The target is an acyltransferase from Paenibacillus, with the sequence: MTAKWKRKIAGSIKRFLDYYTKDQTMDDKIAKLRKSGMTIGSNVFIYDSMFDAVYPWLITIGNHCTLTRTEILTHDDSLVLINGRRYVAPVNIGDYVFIGRGSIIMPGVTIGSRVIVGSGSIVTKDVADGSVVAGNPAKVIGTVDDVVRKREAGNQLIPYRMKSNLVENDEDEAIAMFVRSWKESNYKSWDLKAN

The starting binder is a nanobody (VHH) of 118 residues: QVQLQESGGGLVQPGGSLRLSCAASGSISSIITMGWYRQVPGKERELVATINIKGFTNFADSARGRFTISRGNAKNTVYLQMNNLKPEDTAVYYCWSKSLGPDGYQTWGQGTQVTVSS

The two are predicted to dock like this:
């Protein structure tokens, strides 16, 4: 069996195992990441993200964080062909951090607490507490408090809890109210007269 | 290799305070993070607080607002100041370090008992 065929068979086995063993809960996903060496706090949600497979123990994530299709890197080989050396540096993320889809966190970055990283951002430098950053390279564009005020002023927020129990004003009712309001705003002059 | 030595544990009444100290020796220049875990018999060790070489700190929710973590001037000592202690804080507290090395190894101290009891 040639090396090509071994890799092809291994690839097929991997796809099959991934389908049947894909983590069904966030708790299982987080447990696997901790076993790989990452330090991860409580109430963390990680969706379709990739972490540096070589040095996962250099990654620390605090509490109450959400990572969406995020890449976290802890090493950089850009100088290897020049001087035979690899850059290796830890990544630290605080509490109440949201990282938007498609963002990359570069080696050596410390992200504080109460931070929003906008989608598609390349974070190359430390991010102070309370900041909203975006872009490539990511730059401070505001504060979390400002985003909260803006969304509240626009009446764009509904109640939601990541694993919360349903309550009297539960998520289903809030969603129904939001959908109705959104339809009213977006169906302006559309005339659907019956006759 | 890194070696860690804890001190400062003991018995305290609810509402009281304790300060834990951890001194690192050996290959201390490779340490990137130090901190504290605690363990109640029959349970897994849980994170309490960490501090990295840049001074950035992480805390468990149960510790936030009551505990502080700091490094000494020589940067080979870490202190955990525990205020407003509760019976639920009773545990063995372990100093912990994470090092930048080929294996990315972790080091644990031997533990110091903290007991919060009236």
């Amino acid at each position: 069996m040639t090396a090509k065929w071994k890799r092809k068979i291994a690839g097929s086995i991997k796809r099959f195992l991934d389908y049947y063993t894909k983590d069904q809960t966030m708790d299982d996903k987080i447990a696997k990441l901790r076993k790989s060496g990452m330090t991860i706090g409580s109430n963390v949600f990680i969706y379709d993200s990739m972490f540096d497979a070589v040095y996962p123990w250099l990654i620390t994530i605090g509490n109450h964080c959400t990572l969406t299709r995020t890449e976290i890197l802890t090493h950089d080989d850009s100088l290897v062909l020049i001087n035979g050396r690899r850059y290796v540096a830890p990544v630290n993320i605080g509490d109440y951090v949201f990282i938007g889809r498609g963002s990359i966190i570069m080696p050596g970055v410390t992200i504080g607490s109460r931070v929003i990283v906008g989608s598609g951002s390349i974070v190359t430098k430390d991010v102070a507490d309370g900041s909203v950053v975006a872009g490539n390279p990511a730059k401070v564009i505001g504060t979390v408090d400002d985003v909260v005020r803006k969304r509240e002023a626009g009446n764009q927020l509904i109640p939601y809890r990541m694993k919360s129990n349903l309550v009297e004003n539960d998520e289903d009712e809030a969603i129904a109210m939001f959908v109705r309001s959104w339809k009213e705003s977006n169906y302006k002059s559309w005339d659907l007269k019956a006759n | 290799q890194v070696q860690l030595q804890e001190s400062g544990g003991g018995l305290v009444q609810p509402g009281g305070s304790l300060r834990l100290s951890c001194a690192a020796s050996g290959s201390i220049s490779s340490i990137i993070t130090m901190g504290w875990y605690r363990q109640v018999p029959g349970k897994e060790r849980e994170l309490v607080a960490t501090i990295n070489i840049k001074g950035f700190t992480n805390f468990a929710d149960s510790a936030r607002g009551r505990f502080t973590i700091s490094r000494g001037n020589a940067k080979n000592t870490v202190y955990l100041q525990m205020n407003n202690l509760k019976p639920e804080d009773t545990a063995v507290y372990y100093c912990w370090s994470k090092s930048l090395g080929p294996d990315g190894y972790q080091t644990w101290g031997q533990g110091t008992q903290v007991t919060v009891s009236s």

The site on the target comprises helical residues W57 and L58, strand residues I59 to I61, N92 and I93, and loops that include G37 to T39, G62 to H64, P90, G94 to Y96, G108, T110 and D126. Numbering is sequential along each chain and follows no antibody scheme. Every structure and binding effect described here is computed, not measured. Each variant changes the best binder so far, called the incumbent, and is compared with it.

The first variant combines F56R in CDR2 with S99R and D103E in CDR3. The starting design has no reliable placement on the target, so the old residues have no assignable contacts. The result is a predicted loss. The variant cannot be placed either, which leaves the cause unknown.

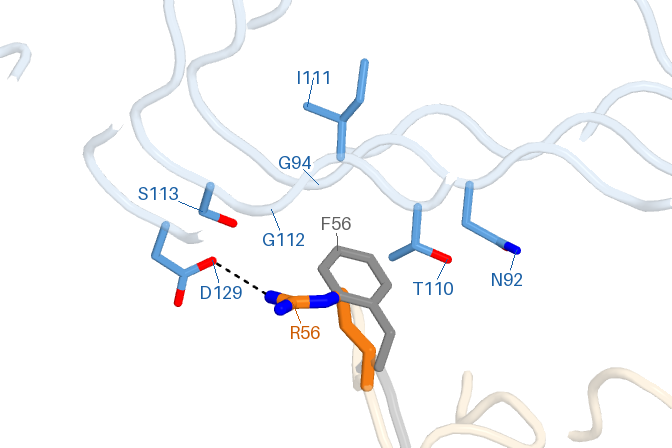
F56R near target N92, T110 and I111, with the old side chain in gray, the new one in orange and target residues in blue. These views use one predicted model apiece and draw its polar contacts as dashes; the text goes by what most predictions agree on, which may be fewer bonds.

N52T, N58Y and L100W are next applied to the same unplaced starting design. Together they are predicted to be harmful, and again no dependable structure offers a reason.

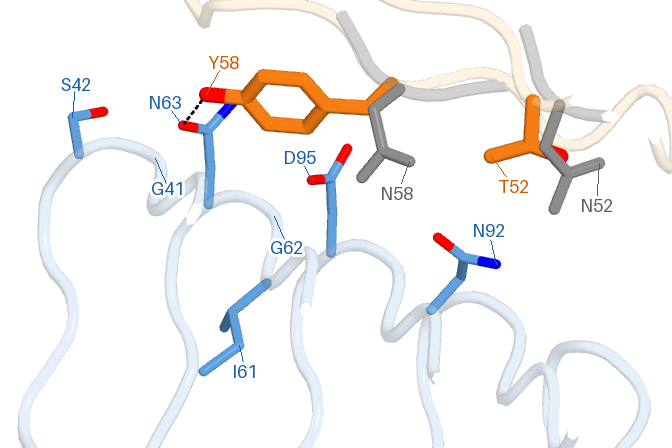
N58Y and N52T with target G62, N63, N92 and D95.

T33N replaces a CDR1 threonine whose contacts are likewise undefined. The modelled interface improves, and this variant becomes the incumbent. The binder now has a credible position, with its N33 hydrogen-bonded to target N92. Asparagine's amide reaches farther than threonine's hydroxyl, which may help it find a polar partner on the strand.

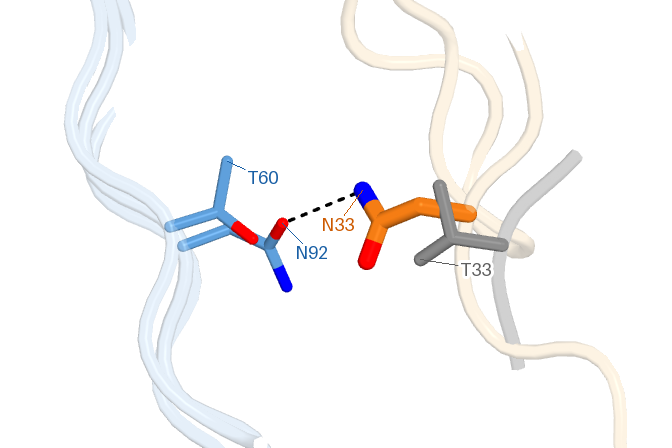
T33N with target T60 and N92.

F59L, S99D and Y105N follow as a group. In the incumbent, the F59 backbone hydrogen-bonds to target N63 and D95, S99 grazes target W57 and L58, and Y105 rests against that same tryptophan. The combination is predicted to be deleterious, and the binder's position becomes uncertain. Loss of aromatic packing on target W57 is a plausible cause, although the changes cannot be separated.

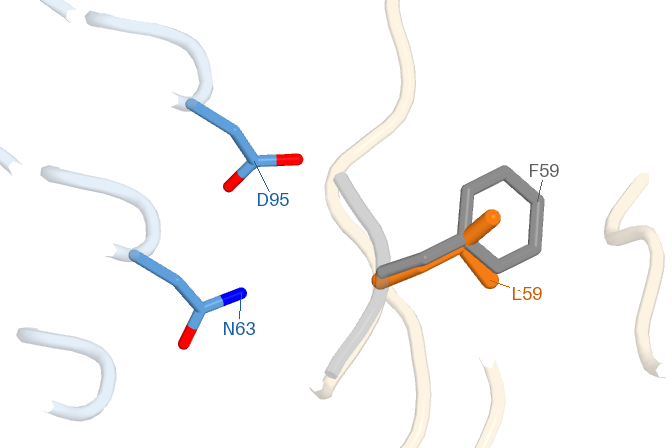
F59L with target N63 and D95.

N58I alters a CDR2 asparagine that lies against target G94 and D95. The modelled interface deteriorates, and no trustworthy arrangement remains. In these surroundings, a branched nonpolar side chain may be hard to accommodate against the target loop.

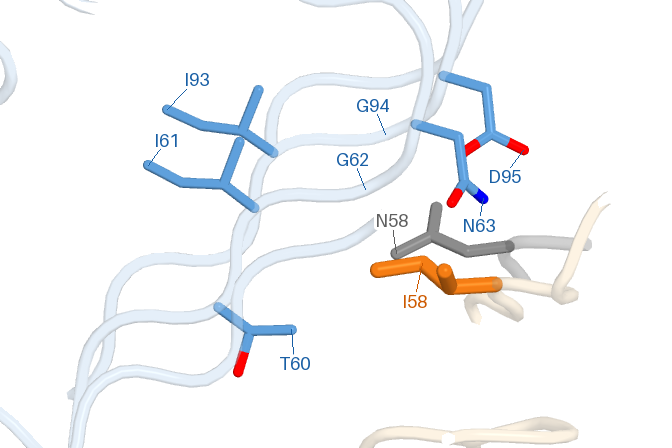
N58I with target G62, I93, G94 and D95.

N52A trims a side chain that contacts target N92 and hydrogen-bonds to target T110. It is predicted to be neutral and is not retained. The alanine only brushes target N92, and some nearby contacts disappear, including the bond from binder K54 to the backbone of target G108. Binder F56, however, settles against target N92, I93 and G94, which may compensate.

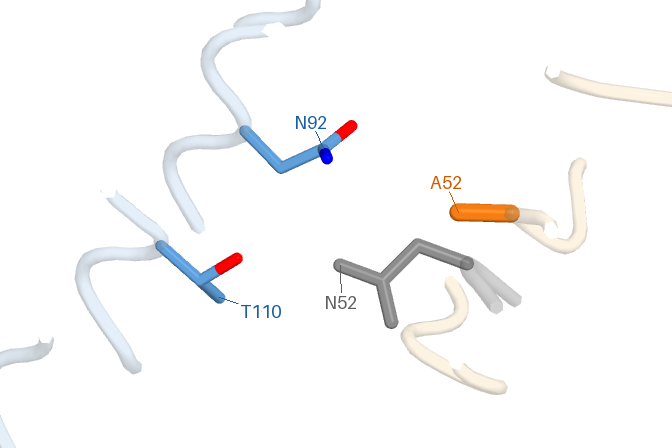
N52A with target N92 and T110.

The next variant carries K54S, L100H and Y105E. Besides bonding to target G108, K54 forms a salt bridge with target D126, while L100 and Y105 lean on target L58 and W57, respectively. The predicted loss is large, and the binder can no longer be placed reliably. Removing a charge pair while making hydrophobic contacts more polar probably weakens separate parts of the interface at once.

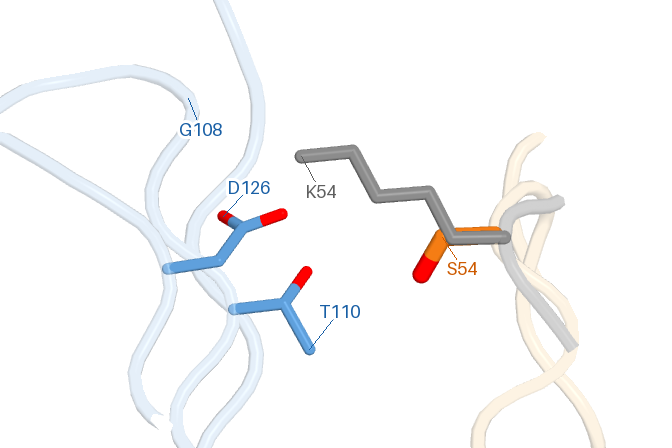
K54S with target G108, T110 and D126, the variant superimposed on the earlier design's pose.

L100S and G101V change adjacent CDR3 residues, the leucine against target L58 and a glycine that just reaches target W57. The pair is predicted to be beneficial and joins T33N in the incumbent. The S100 backbone hydrogen-bonds to target W57, while V101 stays at that residue's margin. Binder N33 and N58 gain hydrogen bonds to target T60 and D95, respectively, and binder Y105 meets target G37. Such scattered gains suggest that the altered loop seats the whole binder better.

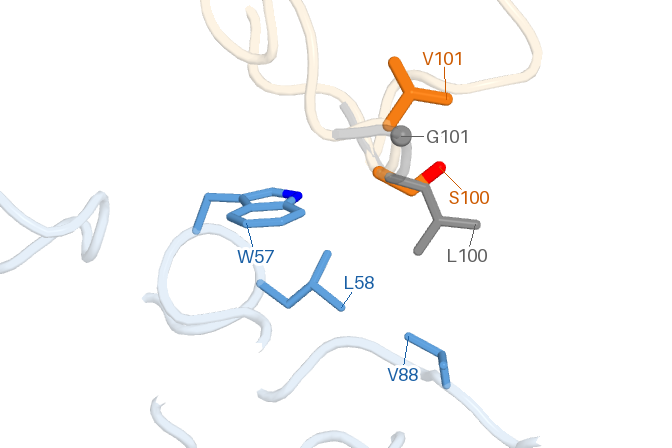
L100S and G101V with target W57, L58 and V88.

I32F is then paired with N58I. Binder I32 sits against target L58 and P90. Binder N58 contacts target G62, G94 and D95, hydrogen-bonding to that aspartate and to the target backbone at I93 and G94. The modelled interface deteriorates sharply. F32 lies on target W57 and L58, I58 lies on target T60 and G62, and binder N52, K54 and F56 each lose an interaction. CDR2 appears to be displaced as well as deprived of the asparagine's bonds.

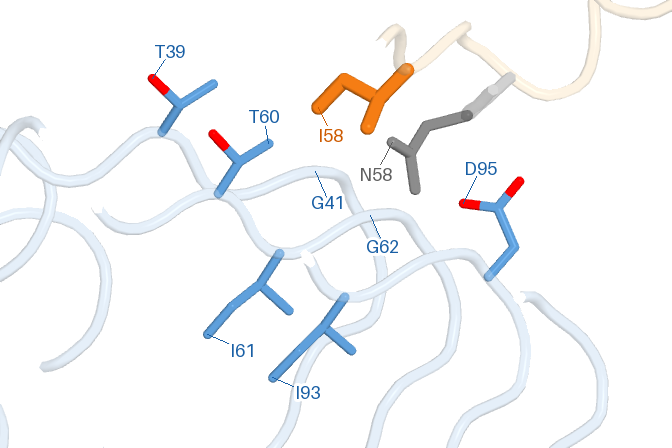
N58I with target T60, G62, I93 and D95.

I32F alone enlarges the residue resting on target L58 and P90. It is predicted to be harmless, and the incumbent stands. The ring keeps both partners, so this hydrophobic patch seems to accept either side chain. Binder K98 meanwhile trades hydrogen bonds with target I59 and T60 for a bond to the backbone of target G37. The comparison implicates N58I in the preceding loss.

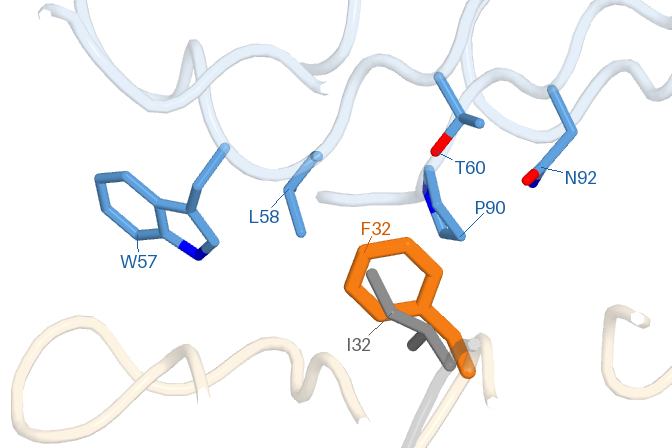
I32F with target W57, L58 and P90.

F56V and V101A shrink a ring that covers target T110, I111 and G112 and a valine at the edge of target W57. The modelled interface is about as good as before, and neither change is kept. V56 still reaches target T110 and G112, and A101 remains peripheral. Binder N58 loses hydrogen bonds to target I93 and D95, perhaps offset by new packing of binder K54 on target T110.

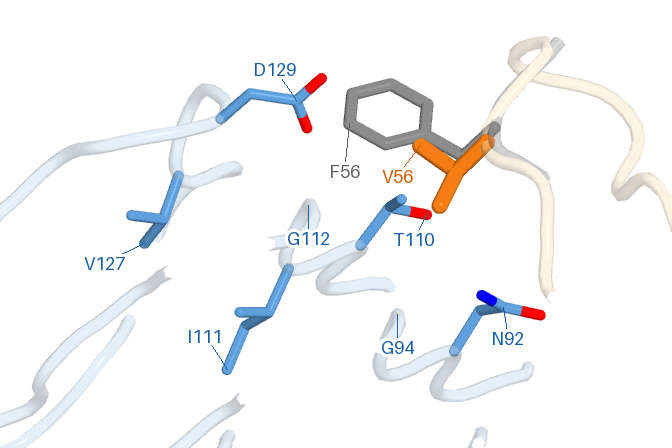
F56V with target T110, I111 and G112.

Another variant combines I32F, F56A and N58I. The old residues engage, in turn, target L58 and P90, target T110 to G112, and target G62 with I93 to D95. The result is a large predicted gain, and all three changes enter the incumbent. F32 spans target W57, L58 and P90, A56 lightly touches target N92 and T110, and I58 fits against target G62, G94 and D95. Binder K98 switches partners as it does with I32F alone, the binder's S99 backbone bonds to target W57, and binder N33 releases target N92.

Only F56A separates this variant from the strongly disfavored I32F and N58I pair, so it is decisive in that background. Removing the ring may let CDR2 accommodate the isoleucine without being displaced. F56A is not tested alone, so its predicted benefit may depend on its companions.

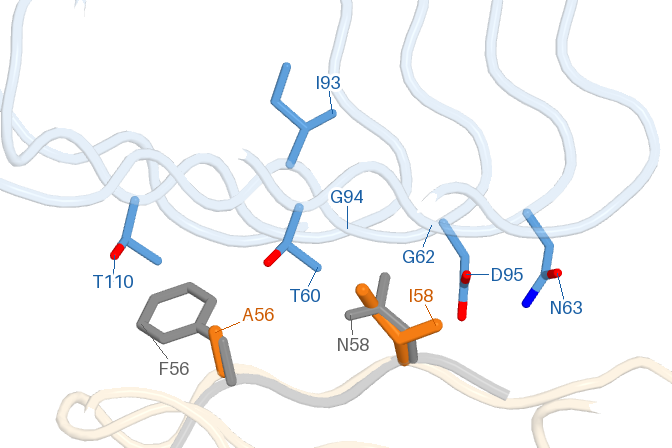
N58I and F56A with target G62, G94, D95 and T110.

N52Q adds a methylene to the asparagine that touches target N92 and bonds to target T110. It is predicted to be very harmful. The glutamine keeps the former contact but loses the bond, and binder R64, W96 and S99 lose interactions with target Y96, T39 and W57, respectively. Since alanine is tolerated here in an earlier background, excess length is a likelier cause than the missing bond alone.

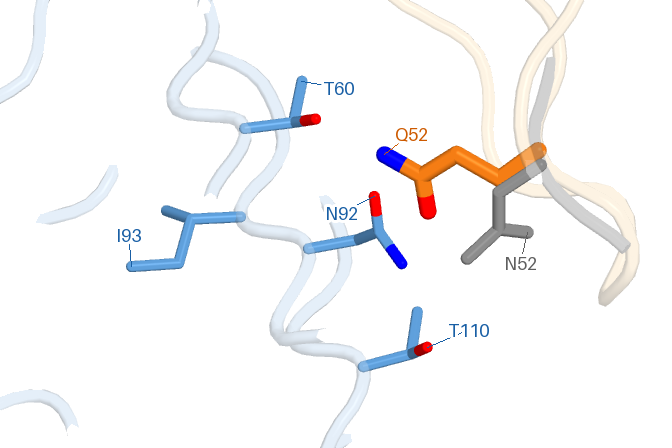
N52Q with target T60, N92 and T110.

I58P replaces the isoleucine lying on target G62, G94 and D95. A large predicted loss follows, with no credible placement of the binder. Proline restricts the backbone and lacks an amide hydrogen, so it may distort the segment through which binder F59 bonds to the target.

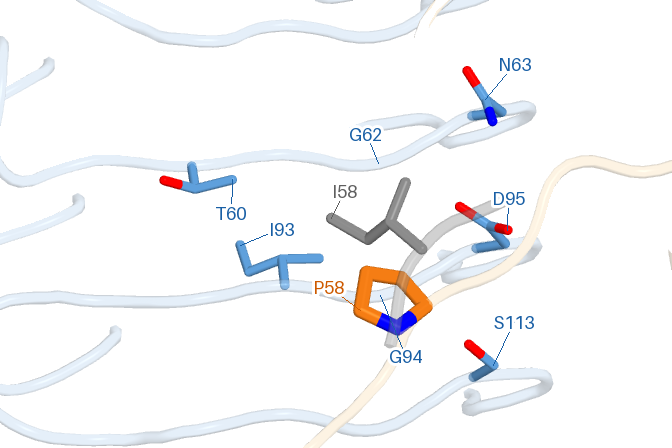
I58P with target G62, N63, G94 and D95.

K98R exchanges a CDR3 lysine that lies along target W57 and hydrogen-bonds to target T39 and the target backbone at G37 and W57. The change is predicted to be strongly deleterious. Arginine preserves the packing but none of those bonds. Binder S99 and P102 also lose interactions with target W57, and binder R64 loses its bond to target Y96. Despite its equal charge, the broad guanidinium group apparently cannot fit where the compact amine does.

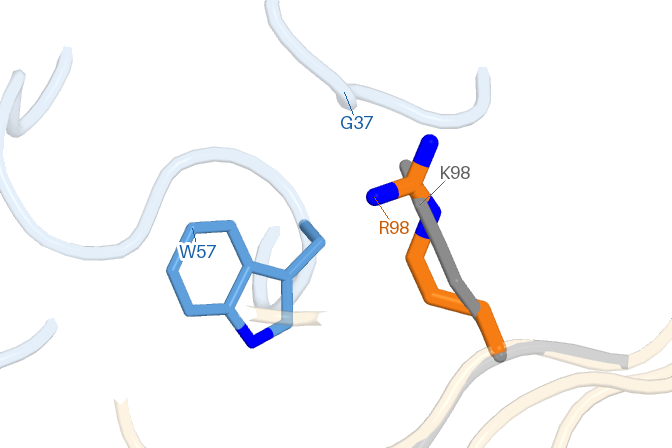
K98R with target G37 and W57, the old binder superimposed on the new pose.

S99D, P102R and Y105E all involve neighbors of target W57: S99 bonds to it through the backbone, P102 rests on it, and Y105 contacts both it and target G37. The modelled interface deteriorates greatly, and the binder's position is no longer well defined. Charged groups probably suit this aromatic surface poorly, and losing proline may loosen the loop, but no single change can be blamed.

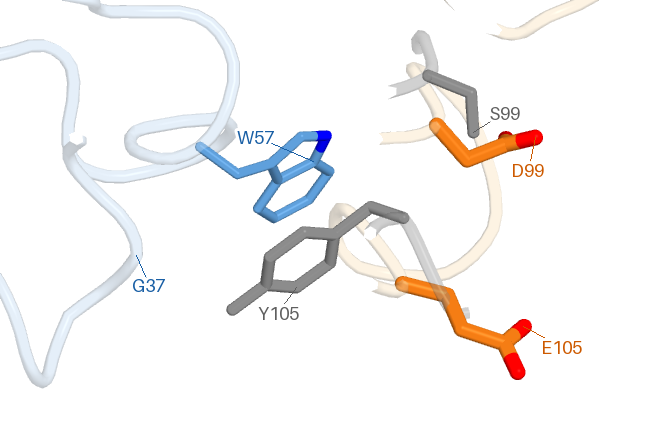
Y105E and S99D with target G37 and W57.

V101G restores the starting residue where valine makes only glancing contact with target W57. The outcome is a predicted loss. The glycine backbone gains a hydrogen bond to that tryptophan, but binder K98 and S99 lose theirs, and binder P102 no longer packs against it. Valine thus seems to contribute by restraining the loop more than by touching the target.

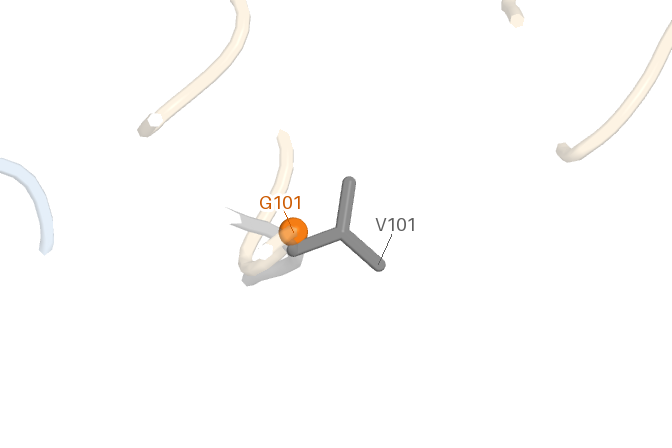
V101G, with no target residue near enough to be drawn.

The best design overall carries I32F, T33N, F56A, N58I, L100S and G101V. It has a confidently modelled interface and represents a large predicted gain over the start: QVQLQESGGGLVQPGGSLRLSCAASGSISSIFNMGWYRQVPGKERELVATINIKGATIFADSARGRFTISRGNAKNTVYLQMNNLKPEDTAVYYCWSKSSVPDGYQTWGQGTQVTVSS

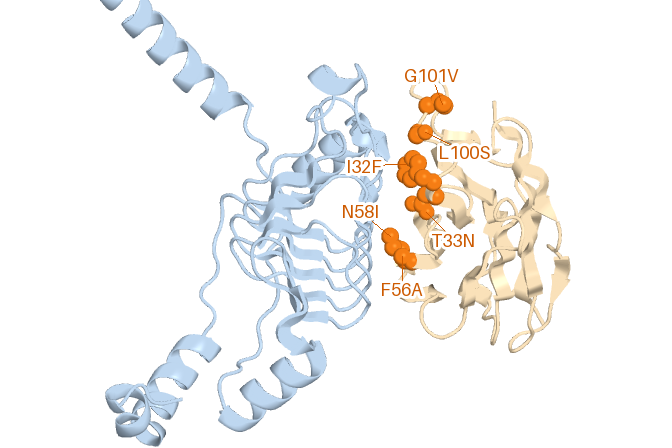
The final complex, with the target in pale blue, the binder in pale orange and side chains that differ from the start as orange spheres.

The predictions favor a binder that surrounds target W57 with ring-shaped side chains, here F32, P102 and Y105, and offers it backbone hydrogen bonds from S99 and S100. Binder position 98 prefers lysine, which reaches target G37, T39 and W57, while binder W96 also lies against target T39. At binder position 101, valine is preferred to glycine, and alanine appears tolerable.

Along the target's strands and adjoining loops, the models favor short amides at binder positions 33 and 52, bonding to target T60 and T110. Binder K54 and R64 supply positive charges for target D126 and D95, binder D61 bonds to target H64, and the binder's F59 backbone bonds to target N63 and D95. Binder positions 56 and 58 are best chosen together, since isoleucine at 58 is favored with A56 and F32 but disfavored in each variant that keeps F56. The predictions argue against enlarging the binder's N52 or K98, placing proline at 58, and crowding charged residues around target W57.